The target is a carboxypeptidase regulatory-like domain-containing protein from Gemmataceae.

Target sequence: MANFKFPRRFLRGFLGLALVFTGTACSQDSRTPVYPVQGELRYRGKPVAGAWVVFHATQGDRLRALKPFGKTDASGAFQLRTYEGTDGAPAAEYAVTVTWPGPIPKGDPDATEGPDQFRGRYADPTQSKWKVRIEPGENRLPRMDLESADRPG

Starting binder sequence: SEERRKRILKILKIVMDRLANAYVGLEMGNYGGNLKRLLRDFLKDVDEIIEDAEKKAKDEEEYLEIMAETIENAESFLKMVEEEIKRRKKQ

Structure prediction before any mutation:
């Protein structure tokens, strides 16, 4: 069970409707504009493949709800999505978090992924060392080297 | 408009129900902890923004715009979570 709350005005309107809609909420011209973002993660000199990347706005009340996210590919590269595809992120400053699932444990047919290989080290946006500014236009981020090759894990 | 407001609120309910169901599905799995944490954090932030928009939006139009873009962002994340859940159930 989710344990978040809705505004009361919100709940009253919601309970009175029984219609089926598509996933599209509004026209795109009412959205906060987004701009393409690509980046690359390395850890101890190697690509961080299959990691979840989330951007957390550090300014702007409205933007804090929007979580641009991505998943790294085999080369450790990612592109952000906010609403659809790889549309990017609003222009703002972000703290970056990374979660890197481990190998599926052998002998457990129900497992979909292993535990975070970073053990939560990069998962808290308030402790992030990775501050990123997104500007209108194309954003090619500097490669993020999360830890050098000789650092203890 | 009243029709736009009704549509947005209905979509929000559907998305929030799907997010809640996805969270419950992850709770049942021993190894879904990464996605469960990400989804929980996402839901918490959505809840806070909805409450803040109630207080801080200039008018109903801005409130509905904030809700709509938040819904679209959450739905995009939810689709990714749902695909991971489906992959788990098919293994």
């Amino acid at each position: 069970m989710a344990n978040f709350k809705f505004p009361r005005r919100f709940l009253r309107g919601f309970l009175g409707l029984a219609l089926v809609f598509t996933g599209t909420a509004c026209s795109q011209d009412s959205r906060t504009p987004v701009y393409p973002v690509q980046g690359e993660l390395r850890y101890r000199g190697k690509p961080v493949a299959g990691a979840w990347v989330v951007f957390h706005a550090t300014q702007g009340d409205r933007l804090r709800a929007l979580k641009p996210f991505g998943k790294t590919d085999a080369s450790g590269a990612f592109q952000l999505r906010t609403y659809e595809g790889t549309d990017g992120a609003p222009a703002a400053e972000y703290a970056v978090t990374v979660t890197w699932p481990g190998p599926i444990p052998k002998g457990d047919p129900d497992a979909t992924e292993g535990p975070d290989q970073f053990r939560g080290r990069y998962a808290d946006p308030t402790q992030s060392k990775w501050k990123v500014r997104i500007e209108p236009g194309e954003n090619r981020l500097p490669r993020m080297d999360l830890e050098s090759a000789d650092r203890p894990g | 408009s009243e029709e736009r407001r009704k549509r947005i609120l209905k979509i929000l309910k559907i998305v929030m129900d799907r997010l809640a169901n996805a969270y419950v599905g992850l709770e049942m799995g021993n190894y879904g902890g990464n996605l469960k944490r990400l989804l929980r954090d996402f839901l918490k932030d959505v809840d806070e923004i909805i409450e803040d928009a109630e207080k801080k939006a200039k008018d109903e139009e801005e409130y509905l715009e904030i809700m709509a873009e938040t819904i679209e962002n959450a739905e995009s994340f939810l689709k990714m979570v749902e695909e991971e859940i489906k992959r788990r159930k098919k293994q």

All structures and effects described here are computed rather than measured, with each predicted complex judged at its binding interface.

The first design swaps R37Y, D45E and N73I into the starting binder, and predicted binding is greatly reduced. Originally, binder R37 hydrogen-bonds to target T99, D45 pairs with target K67, and N73 hydrogen-bonds to the backbone of target K67 and T82. Isoleucine's side chain cannot make such bonds, which may contribute, but the variant has no reliable placement to inspect. The starting binder remains the template, the best design so far and the basis for further swaps.

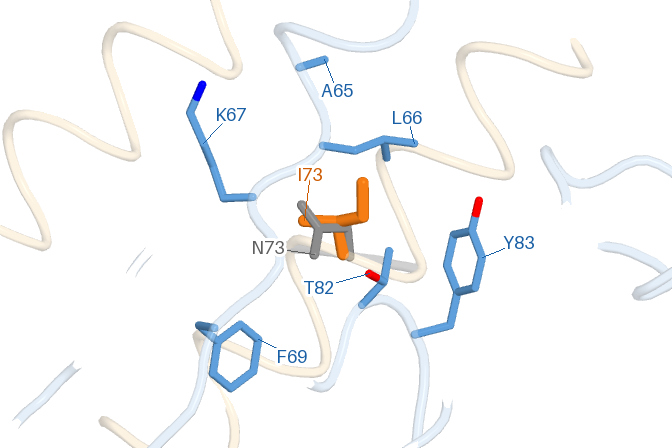
N73I, laid onto the earlier pose near target K67 and T82, with the old side chain gray, the new one orange and target residues blue. Dashes in these pictures mark polar contacts in a single prediction; the text goes by what most predictions agree on, which may be fewer bonds.

T70Q, made alone, is computed to be favorable. In the binder's third helix, threonine only grazes target A65 and L66, whereas glutamine hydrogen-bonds to the backbone of target A65 as the binder repositions. The longer amide probably reaches a polar group that threonine cannot. This design becomes the template.

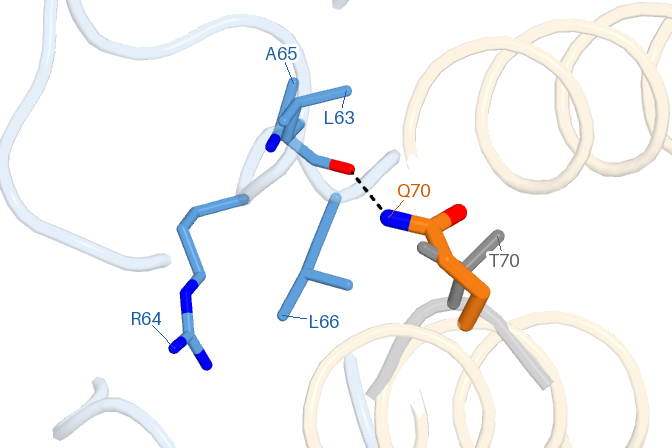
T70Q beside target A65 and L66.

With D52E, E60D and L64F, predicted binding is essentially unchanged. Binder E52 gains a salt bridge to target R62, D60 withdraws from target F21, and F64 rests against that ring as leucine did. Gains and losses may cancel, and the swaps are not kept.

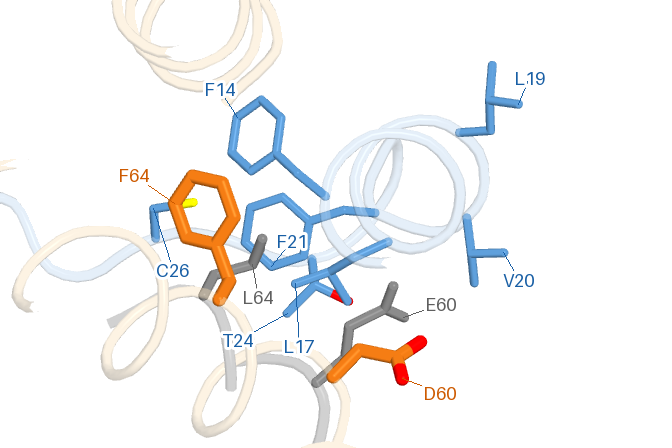
L64F and E60D near target V20 and F21.

The combination E60D, Y63F and E69A is also computed to be neutral. Binder position 60 leaves target F21, and the ring at 63 moves from target L17 to V20. Alanine at 69 gives up hydrogen bonds to target T32 and Y83 and a salt bridge to target R64. These seem dispensable here, though a new bond from binder Q70 to the target L63 backbone may compensate. The template stays.

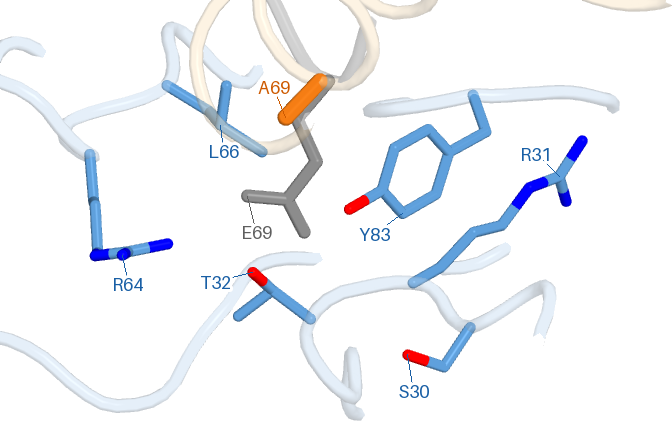
E69A near target T32, R64 and Y83.

G33P, K56E and E69D together improve predicted binding. Proline, which suits the start of a helix, lies against target E113, which glycine hardly reached. Reversing the charge at binder position 56 creates a salt bridge to target R62. The shorter D69 loses the bridge to target R64 but still hydrogen-bonds to target T32 and Y83. Any of these could contribute, and all three enter the template.

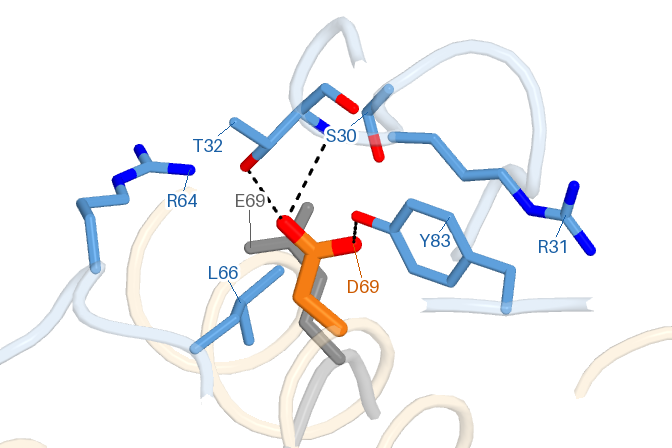
E69D among target R31, T32, L66 and Y83.

R5T leaves predicted binding about where it was. In the binder's first helix, threonine meets target F21, where arginine had no lasting partner. This added contact apparently matters little, and the swap is dropped.

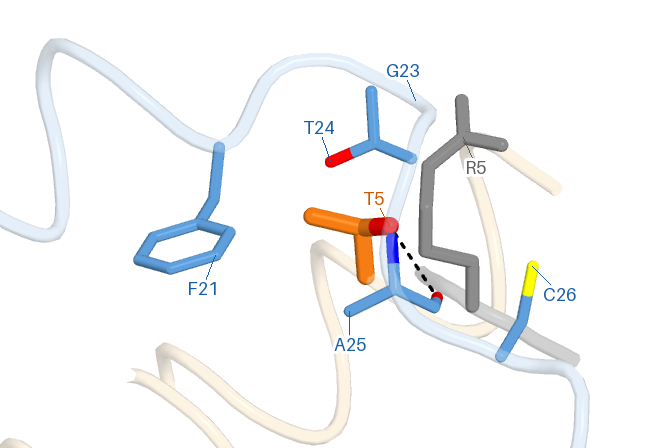
R5T near target F21.

R4E likewise makes no appreciable difference to predicted binding. The charge reversal removes the binder's salt bridge to target D29 without supplying another, suggesting that this pair contributes little. The template keeps R4.

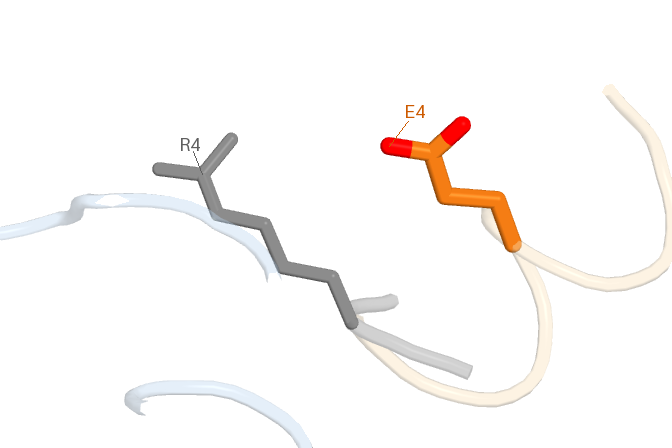
R4E, with the old binder laid onto the new pose and no target residue close enough to draw.

A design carrying Y23F, E65W and I66W is expected to be a much weaker binder and is set aside. Binder position 23 loses contact with target F6 and F10. W65 still touches target S30 but cannot form glutamate's salt bridge to target R64, while W66 exchanges target L63 and R64 for R62. Two adjacent bulky rings may fit this charged surface poorly, although neither is tested alone.

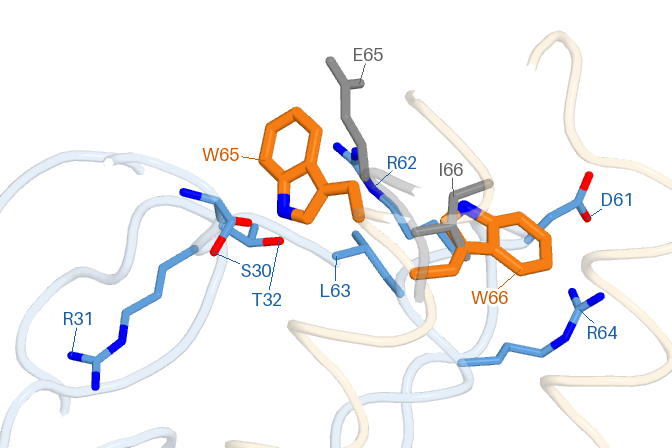
E65W and I66W near target S30, R62, L63 and R64.

The swaps D45N, D52L and E72D are computed to be favorable. Binder N45 trades a salt bridge with target K67 for a hydrogen bond to target R62, while still touching the lysine. L52 also gives up a salt bridge, with target R62, and nestles against that arginine and target L63. D72 preserves the pairing with target R31. As the binder resettles, its E48 replaces E56 as a charged partner of target R62. Nonpolar contact combined with rearranged polar partners may explain the gain, and this design becomes the template.

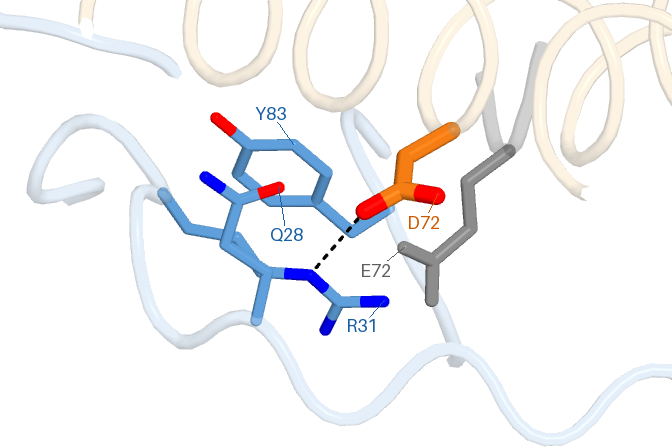
E72D beside target R31 and Y83.

Predicted binding is reduced by L12V, G32Q and S76T, which are not retained. Each adds contacts: binder V12 with target F10, Q32 with target D110 and E113, and T76 with target R81. Elsewhere, however, binder F42, F77 and M80 separate from target F69, W52 and R81, respectively. The local additions may come at the expense of the fit around the target's aromatic rings.

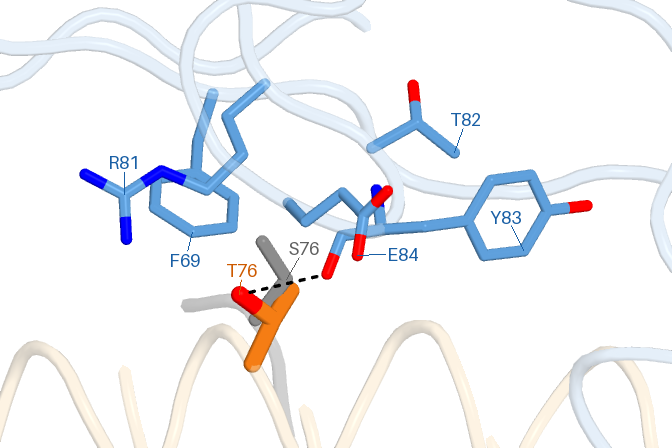
S76T among target F69, R81 and Y83.

R37K, M80A and R88L yield a design expected to bind about as well as the template, which stays in place. The binder loses R37's hydrogen bond to target T99 and R88's links to target T112 and E113. Alanine at 80 still touches target W52 and F69, however, and binder V81 and S76 gain contacts with target W52 and R81, respectively, perhaps offsetting the losses.

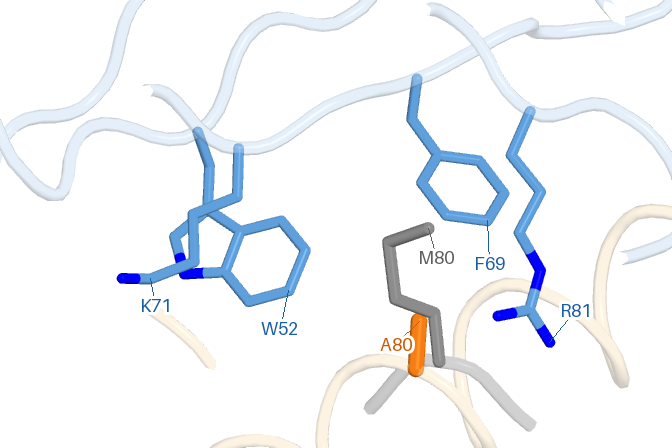
M80A beside target W52 and F69.

On its own, S76A is computed to be neutral and is not adopted. Alanine loses serine's hydrogen bond to the target Y83 backbone but remains against target F69 and Y83. A close fit by a small side chain therefore seems sufficient here.

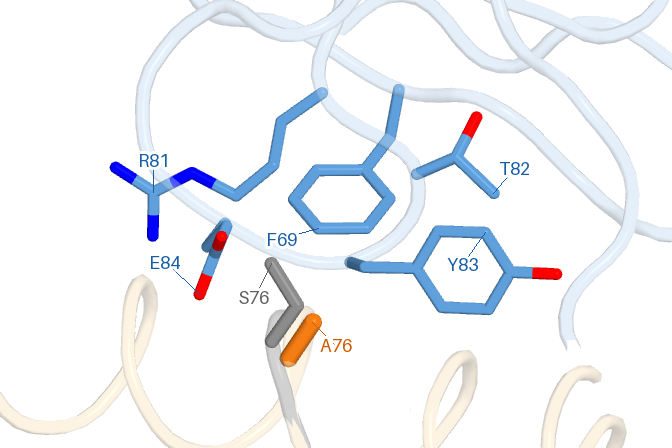
S76A beside target F69 and Y83.

L35F, L38K and L52I are computed to be strongly unfavorable and are discarded. In the template, binder L35 and L38 cover target W52, and L52 lies against target R62 and L63. The variant cannot be placed reliably, so its contacts offer no explanation. Crowding by phenylalanine or burial of lysine's charge beside the tryptophan are plausible causes.

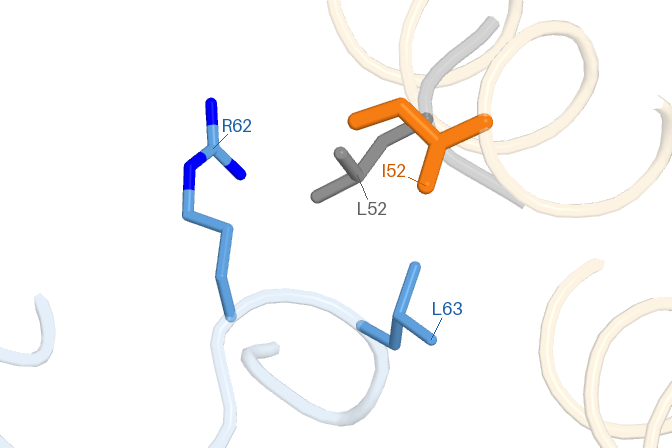
L52I, laid onto the earlier pose beside target R62 and L63.

With M16I, Q70D and R87L, predicted binding falls sharply, so the template stands. Binder I16 gains contact with target F6 and F14, and L87 removes a positive charge near target K71. Aspartate at 70, however, loses glutamine's hydrogen bonds to the backbone of target L63 and A65. It is shorter and, when charged, cannot donate to backbone carbonyls, making it a likely but unproven contributor.

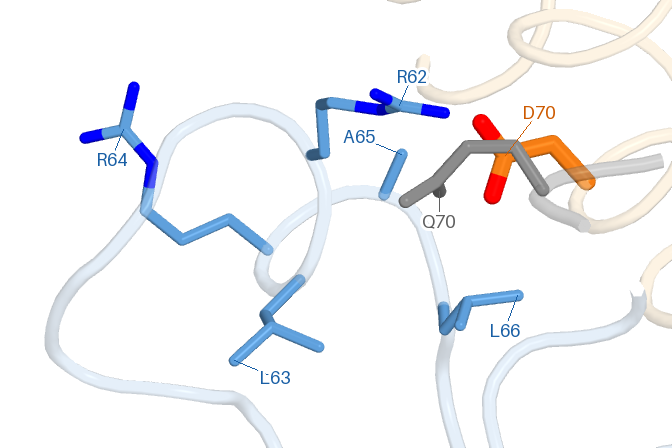
Q70D near target L63 and A65.

M16W, E62W and D72Q also give a much weaker predicted binder and are left behind. Binder W16 finds no consistent partner, W62 forfeits the salt bridge to target R64, and Q72 replaces the bridge to target R31 with a neutral hydrogen bond. Removing both acids probably weakens attraction to these arginines, although the binder also moves and loses contacts with target T99.

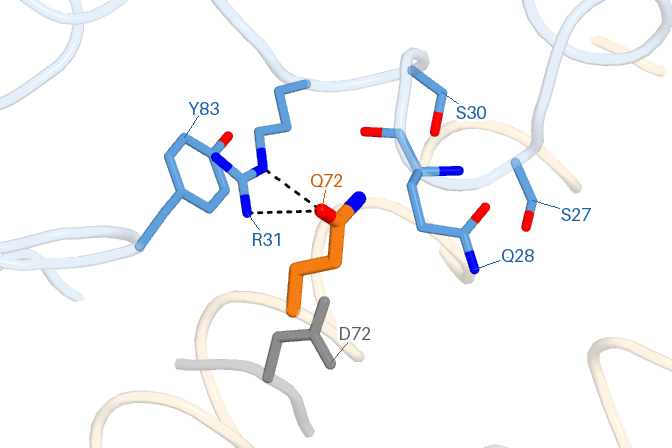
D72Q near target R31 and Y83, with the old binder laid onto the new pose.

The set D69R, Q70W and M80Q is computed to be highly unfavorable and is not carried forward. Binder R69 hydrogen-bonds to target S30 and T32 but leaves target L66 and Y83, and adds positive charge to an arginine-rich region. W70 loses glutamine's backbone bonds and only brushes target A65 and L66. Q80 stays against target W52 and F69 and hydrogen-bonds to target R81. The disruption at 69 and 70 seems the likelier cause.

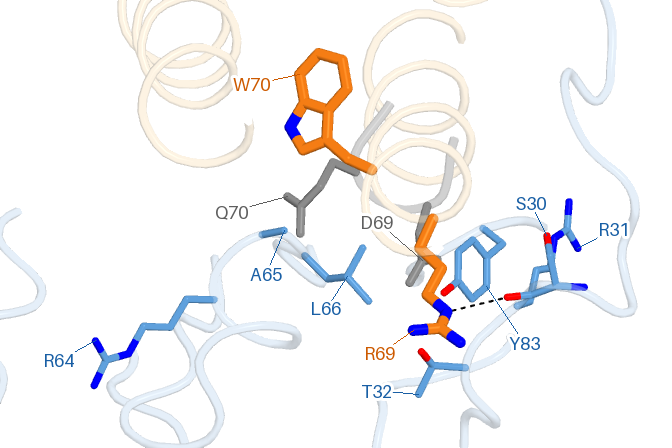
D69R and Q70W near target T32, A65, L66 and Y83.

L38N, E51Q and Y63F greatly reduce predicted binding, and the template is retained. Binder positions 51 and 63 have no persistent target partners before or after. Position 38 goes from a leucine seated against target W52 to a polar asparagine that scarcely meets it, and neighboring binder R37 loses its bond to target T99. Weaker hydrophobic packing is the most direct inference, though the swap is not isolated.

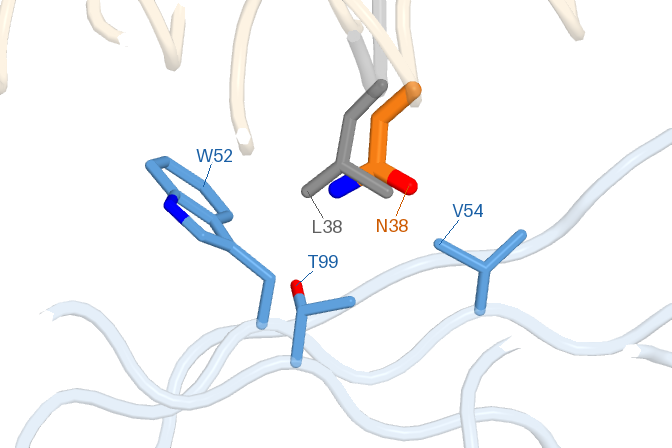
L38N near target W52, V54 and T99.

The best design overall combines G33P, D45N, D52L, K56E, E69D, T70Q and E72D. It has a confidently modelled interface and is expected to be a much stronger binder than the starting sequence.

Final binder sequence: SEERRKRILKILKIVMDRLANAYVGLEMGNYGPNLKRLLRDFLKNVDEIIELAEKEAKDEEEYLEIMADQIDNAESFLKMVEEEIKRRKKQ

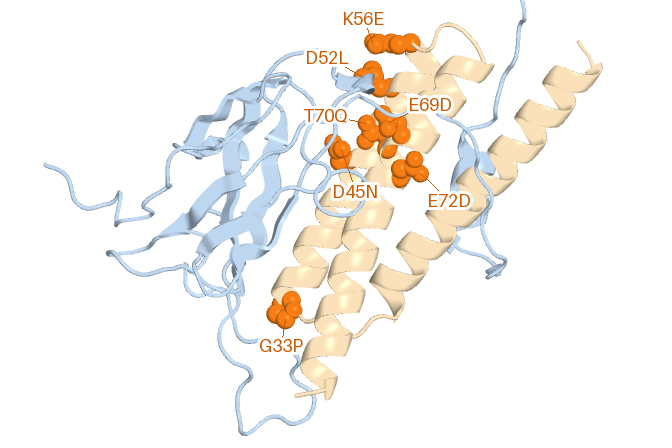
The final complex, with the target pale blue, the binder pale orange and side chains that differ from the start shown as orange spheres.

The predictions favor a binder whose second and third helices cover target W52 and F69 with hydrophobic side chains: L35, L38, F42, F77 and M80, with a small serine or alanine at 76. They also favor amides that reach exposed target backbone. Binder N34 bonds to target G114 and D116, N73 to target K67 and T82, and Q70 to target L63 and A65. Only glutamine at 70 shows a predicted benefit in isolation.

Around this core, the favored design places binder acids at 48, 62 and 72 opposite target R62, R64 and R31, respectively, and D69 beside target T32 and Y83. Binder L52 and I66 supply nonpolar contact with target L63, while the first helix seems to offer little to gain. On the evidence of combined swaps, the predictions disfavor polar or charged residues at binder position 38, loss of the amides at 70 and 73, and tryptophans or positive charge facing the target's arginines.